# Mutating a nanobody against the toxin RelE

The nanobody covers a mostly helical surface of RelE, an addiction module toxin from Betaproteobacteria, where hydrophobic side chains lie among acidic and basic ones. All structures and all changes in binding described here come from computation, not experiment.

Target sequence: MTGRRLRIKRRAELDIETVEHYYLGKAGKAVADGAVDAILARVRKLAALEVDYRPGIREGTREYVMDRYPYVLVYRDRAGTVELLRVLHQRAEYFNRRKR

Starting nanobody: QLQLVESGGGLVQPGGSLRLSCEASGFPIEYYSMYWYRQAPGKQRELVAFIESDGSTNYADSVKGRFTISRDNAKNTVYLQMNSLRPEDTAIYYCAKDSYSGGIISDYWGKGTPVTVSS

Numbering is sequential along each chain and follows no antibody scheme. In the starting model, CDR1 residues Tyr32 and Ser33 meet target Asp37, while CDR2 residues Glu52 and Asp54 form salt bridges with target Arg42 and Arg68, respectively. In CDR3, Asp98 and Asp107 both pair with target Arg44, Tyr100 lies against target Ile16, Glu20 and Val36, and Ile105 rests on target Ile8 and Leu40.

## Trial 1: Y32I/D98L/S101R

Y32I/D98L/S101R scores above the starting design and becomes the running best. In CDR3, Leu98 gives up the salt bridge to target Arg44 but extends its packing from target Leu40 to Ala41 and Arg44. Binder Ile32 stays against target Asp37, and binder position 101 has no stable contact before or after. The pose shifts, bringing binder Tyr31 onto target Ala30 and Val31 and drawing framework Leu47 away from target Ala48 and Leu49. Leucine plausibly suits the nonpolar surface around target Leu40, although no single mutation is isolated here.

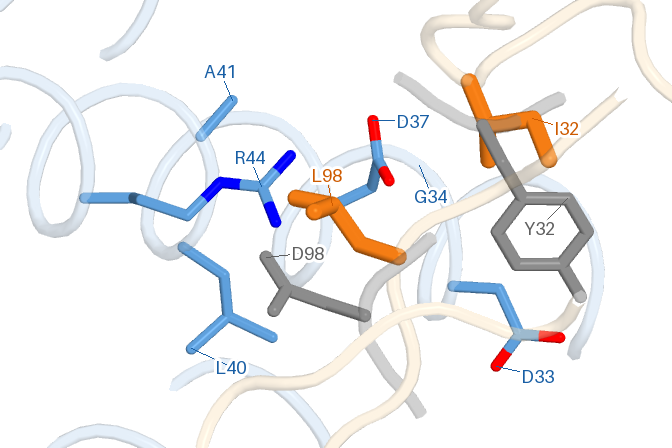
D98L and Y32I are shown near target Asp37, Leu40, Ala41 and Arg44, with old side chains in gray, new ones in orange and target residues in blue. Each close-up shows one of several predicted models, with close polar atoms joined by dashes; only those that persist from model to model count as bonds in the text.

## Trial 2: I32N/Y100L/I105W

I32N/Y100L/I105W ranks far worse than the running best. Beforehand, binder Ile32 contacts target Asp37, binder Tyr100 covers target Ile16 and Leu40, and binder Ile105 fits against target Ile8, Leu40 and Val43. The variant cannot be placed reliably, so its contacts are unknown. Tryptophan may be too bulky for the space that isoleucine fills.

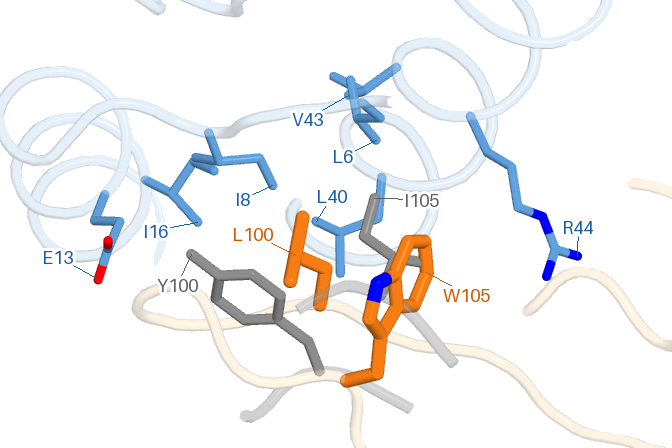
I105W and Y100L are overlaid on the earlier design's pose near target Ile8, Ile16, Leu40 and Val43.

## Trial 3: Y31W/S33H/I105F

Y31W/S33H/I105F gives a large predicted loss. Each mutation enlarges a binder residue already in contact: Tyr31 on target Ala30 and Val31, Ser33 with its backbone hydrogen bond to target Asp37, and Ile105 on the hydrophobic patch around target Ile8. Crowding is a possible cause, but there is no dependable model of the complex to confirm it.

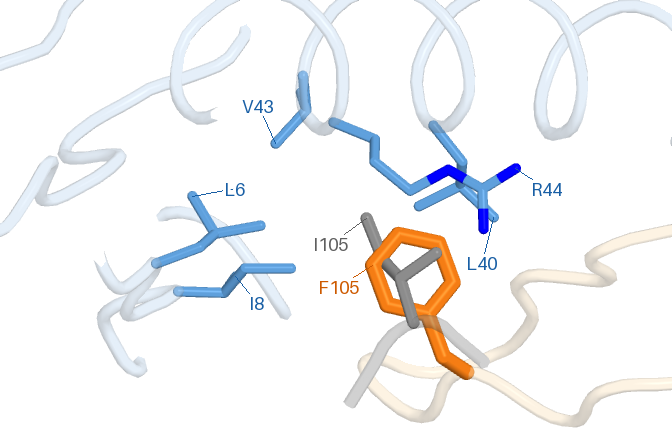
I105F is superimposed on the earlier design's pose beside target Leu6, Ile8, Leu40 and Val43.

## Trial 4: Y31M/Y100V/I105Y

With Y31M/Y100V/I105Y, the design scores far below the running best. The nanobody adopts a different pose, in which its Met31 leaves target Ala30 and Val31 for the strand residues Leu6 and Ile8, forming a main-chain hydrogen bond with the latter. Binder Val100 only grazes target Glu17 and Glu20, and binder Tyr105 moves to target Leu24. The new contacts apparently do not make up for the lost CDR3 packing around target Leu40.

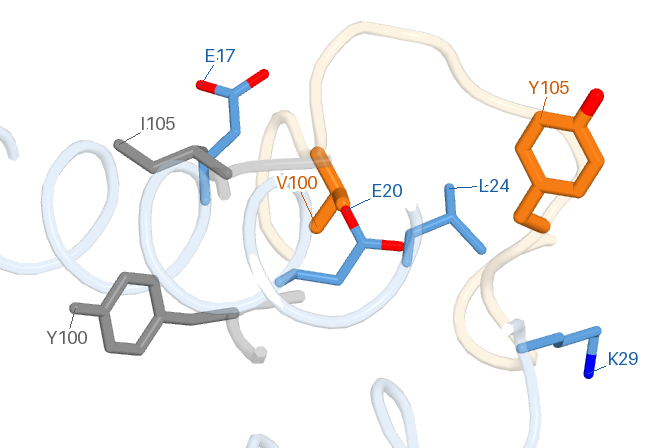
I105Y and Y100V appear near target Glu17, Glu20 and Leu24, with the old binder laid onto the new pose.

## Trial 5: I32L/G102P/I105F

I32L/G102P/I105F produces a large predicted loss, and its binding mode is unresolved. In the running best, binder Gly102 just brushes target Glu13. Proline may restrict the CDR3 backbone there, and a rigid ring at binder position 105 may fit poorly against target Ile8, Leu40 and Val43. Neither effect can be separated from the CDR1 change beside target Asp37.

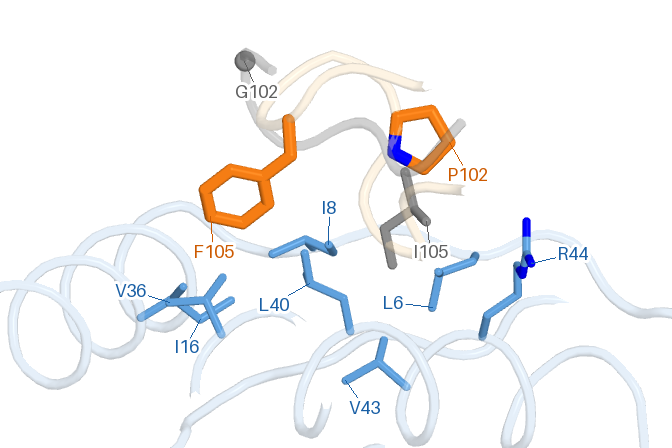
I105F and G102P are placed on the earlier design's pose near target Ile8, Ile16, Val36 and Leu40.

## Trial 6: S106T

S106T ranks worse than the running best. This CDR3 position makes only glancing contact with target Arg44 as either serine or threonine, so the contacts do not explain the loss.

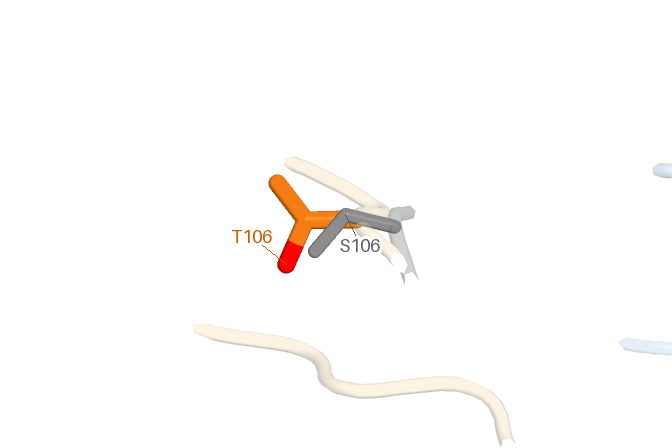
S106T is shown with no target residue close enough to be drawn.

## Trial 7: Y31T/I32H/Y35Q

Y31T/I32H/Y35Q scores far below the running best. Binder Thr31 loses the tyrosine's packing against target Ala30 and Val31 and merely skims target Gly34 and Asp37. Binder His32 still meets target Asp37, while binder Gln35 drops the light contact with target Ala41 and Arg44. Binder Ser33 gains a hydrogen bond to target Asp37, but the loss of aromatic packing may outweigh it.

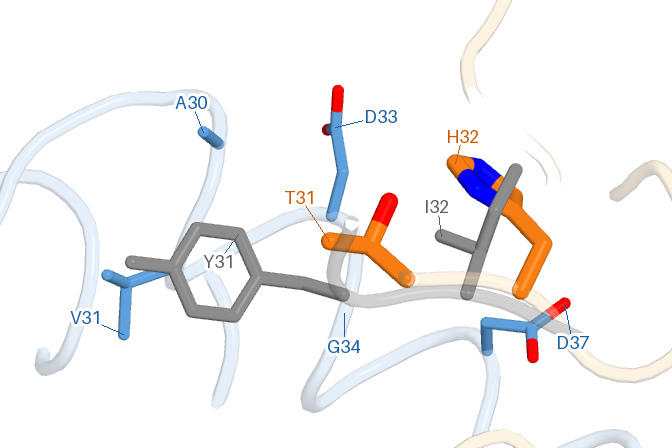
Y31T and I32H are shown beside target Ala30, Val31, Gly34 and Asp37.

## Trial 8: Y35D/L98I/G102M

For Y35D/L98I/G102M, the predicted loss is large, and no trustworthy pose emerges. In the running best, binder Tyr35 and Leu98 both face target Ala41 and Arg44, and binder Gly102 lies near target Glu13. A carboxylate next to this partly nonpolar contact could be costly, as could isoleucine's different branching or the loss of a flexible glycine.

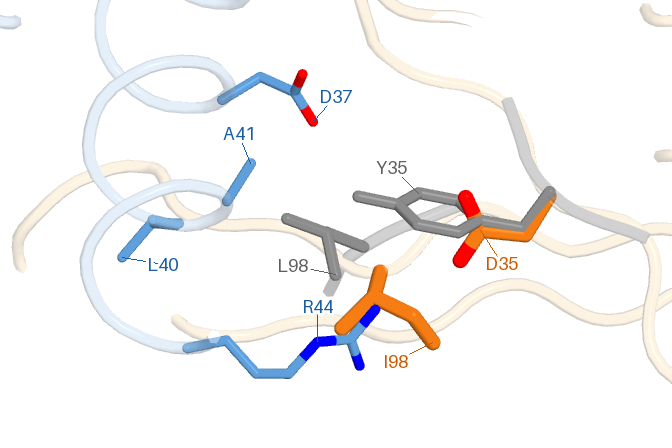
L98I and Y35D are overlaid on the earlier design's pose near target Leu40, Ala41 and Arg44.

## Trial 9: D107W

D107W ranks about level with the running best and is not carried forward. The CDR3 residue trades its salt bridge with target Arg44 for packing against the same side chain, and binder Phe50 gains contact with target Lys45. Aromatic rings often lie favorably against arginine, which may offset the lost charge pair.

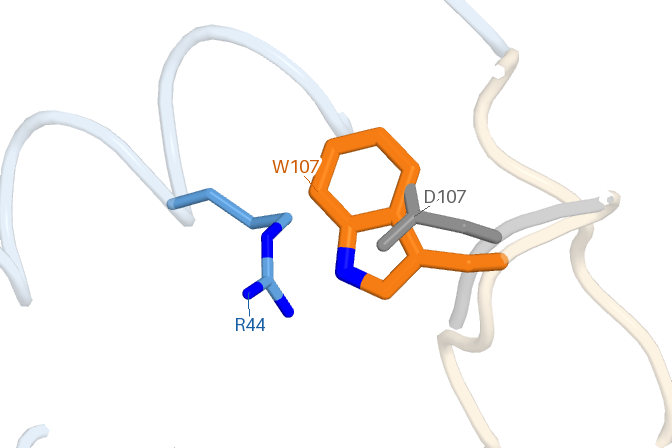
D107W is shown next to target Arg44.

## Trial 10: Y31M/S33R/I105L

Y31M/S33R/I105L ranks far worse, leaving the nanobody's placement uncertain. Arginine at binder position 33 could complement target Asp37 in charge, but may be too long for a site where serine sits close enough for a backbone hydrogen bond. The other mutations remove the ring over target Ala30 and Val31 and reshape the side chain facing target Ile8, so the cause remains open.

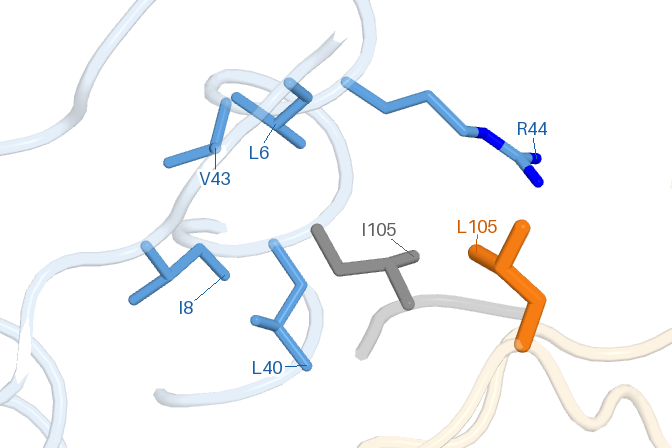
I105L is superimposed on the earlier design's pose beside target Ile8, Leu40 and Val43.

## Trial 11: Y31L/I32D/Y100M

Y31L/I32D/Y100M brings a large predicted loss. Binder Leu31 retains only faint contacts, and binder Asp32 gains a backbone hydrogen bond to target Asp37 but sets a like charge beside it. Binder Met100 keeps target Ile16 while exchanging target Leu40 for Glu17 and Val36. As the pose shifts, framework contacts form, but CDR3 loses its packing against target Ala41 and Val43. Repulsion and looser packing may both contribute.

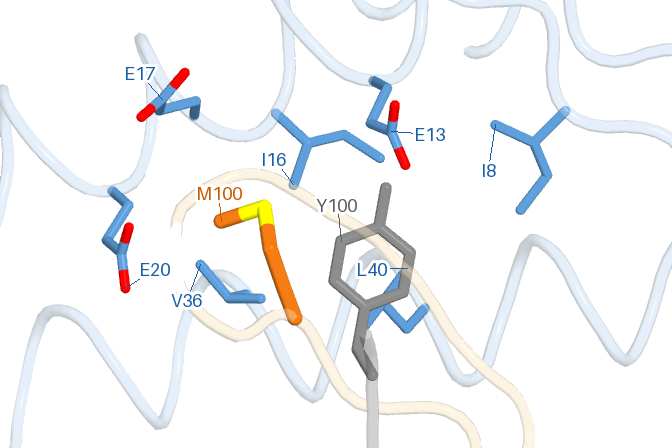
Y100M is shown among target Ile16, Glu17, Val36 and Leu40.

## Trial 12: S33T

S33T ranks better and becomes the running best. Binder Thr33 preserves the backbone hydrogen bond to target Asp37. Elsewhere, binder Phe50 gains contact with target Lys45, and binder Ile105 loses contact with target Val43. Threonine keeps a hydroxyl and adds only a methyl group, which may fill a small space near target Ala41.

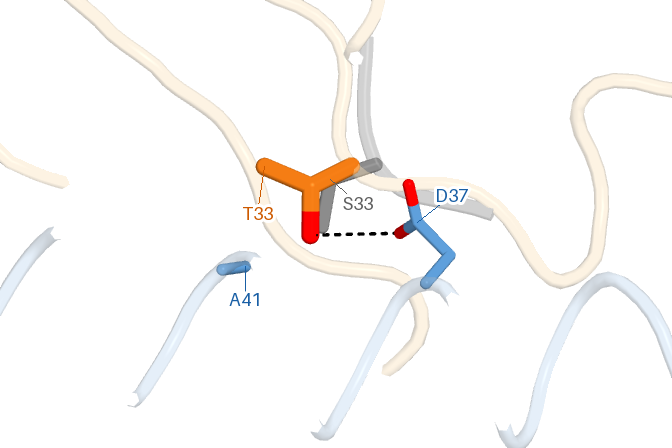
S33T is shown beside target Asp37 and Ala41.

## Trial 13: G103Y

G103Y scores below the running best. The CDR3 glycine lightly touches target Ile8 and Glu13, whereas tyrosine rests against target Glu13 and hydrogen-bonds to target Glu17. However, binder Tyr100 loses its packing with target Ile16. The added polar contacts may be worth less than that hydrophobic one, or the loop may need glycine's flexibility.

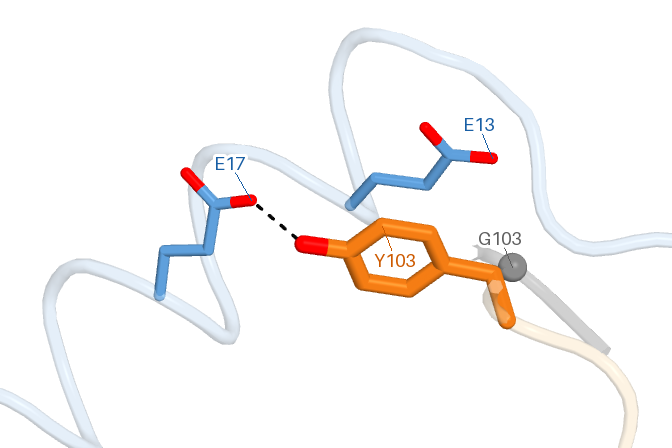
G103Y is shown with target Glu13 and Glu17.

## Trial 14: Y31Q/I32L/Y35R

Y31Q/I32L/Y35R yields a predicted loss. Binder Gln31 keeps target Ala30 but loses target Val31, while binder Leu32 reaches target Asp33 as well as Asp37. Where binder Tyr35 packs against target Arg44, the new arginine brings a second positive charge close, and binder Phe50 also parts from target Lys45. Repulsion is a plausible contributor, though it is not tested alone.

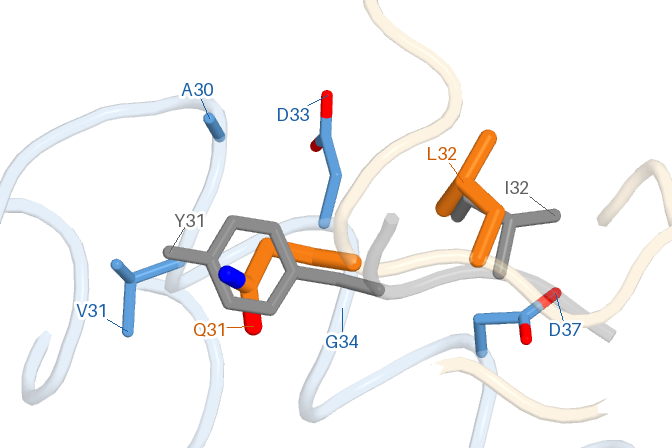
Y31Q and I32L are shown near target Ala30, Val31, Asp33 and Asp37.

## Trial 15: I32N/N58R/G103A

I32N/N58R/G103A ranks far worse than the running best and has no reliable pose. Before mutation, binder Ile32 lies against target Asp37, CDR2 Asn58 has no stable partner, and binder Gly103 skims target Ile8 and Glu13. I32N also appears in trial 2, which hints that asparagine suits this site poorly, but other mutations accompany it both times.

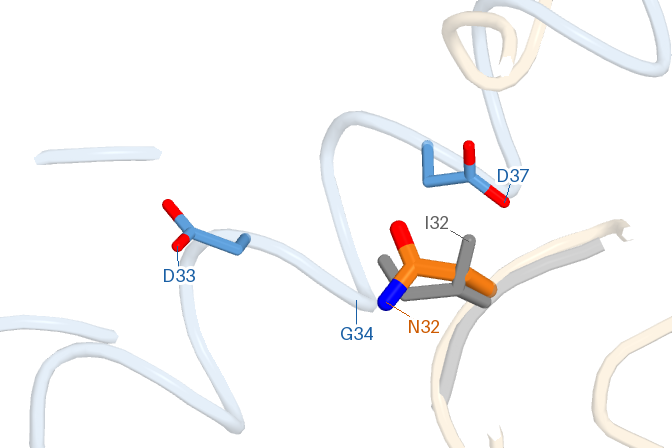
I32N is laid onto the earlier design's pose near target Asp33, Gly34 and Asp37.

## Trial 16: E30K/I105V/D107W

E30K/I105V/D107W gives a predicted gain and is carried forward. Binder Val105 keeps target Leu6 and Ile8 but no longer reaches target Leu40. Binder Trp107 replaces the salt bridge to target Arg44 with packing, and a hydrogen bond to that arginine passes from binder Tyr37 to binder Tyr35. CDR1 position 30 has no steady contact with either side chain. Since D107W alone is neutral in trial 9, the gain may stem from the other mutations or from the combination; the contacts do not settle which.

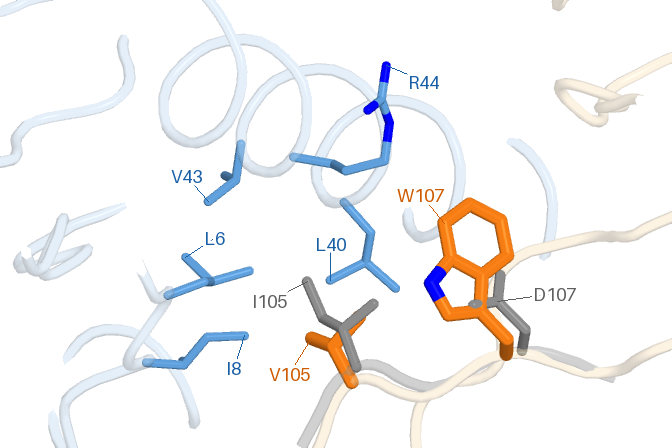
I105V and D107W are shown near target Leu6, Ile8, Leu40 and Arg44.

## The resulting design

The best design overall carries E30K/Y32I/S33T/D98L/S101R/I105V/D107W, from trials 1, 12 and 16. It ranks far better than the start, and its interface is predicted with confidence.

Final sequence: QLQLVESGGGLVQPGGSLRLSCEASGFPIKYITMYWYRQAPGKQRELVAFIESDGSTNYADSVKGRFTISRDNAKNTVYLQMNSLRPEDTAIYYCAKLSYRGGIVSWYWGKGTPVTVSS

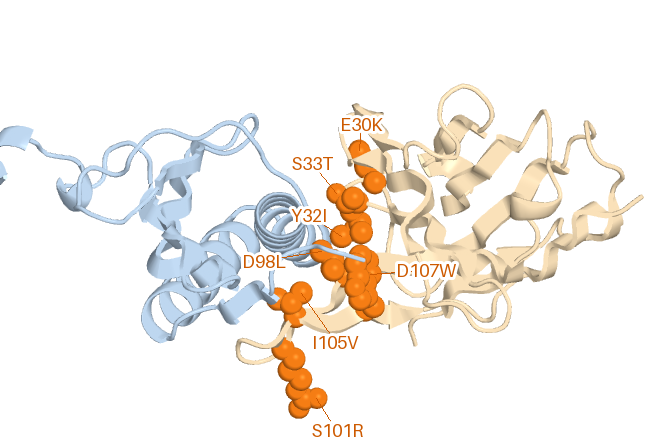
The whole final complex shows the target in pale blue, the binder in pale orange and the side chains that differ from the start as orange spheres.

## What the predictions favor against RelE

The predictions favor hydrophobic coverage by CDR3: Leu98 on target Leu40, Ala41 and Arg44, Tyr100 on target Ile16, Val36 and Leu40, and a compact, beta-branched valine or isoleucine at position 105 on target Leu6 and Ile8. In CDR1, they favor aromatic Tyr31 over target Ala30 and Val31, with nonpolar Ile32 and small Thr33 at target Asp37. Only S33T shows a gain in isolation.

Target Arg44 takes packing and a hydrogen bond from binder Tyr35, and accepts either aspartate or tryptophan at binder position 107. The CDR2 residues Phe50, Glu52 and Asp54, which are never mutated, supply packing on target Lys45 and acidic partners for target Arg42 and Arg68.

The predictions disfavor G103Y and S106T individually. They also disfavor designs that place an aromatic residue or leucine at binder position 105, replace binder Tyr31, Tyr35 or Tyr100, or put like charges beside target Asp37 or Arg44, although that evidence comes entirely from combined mutations.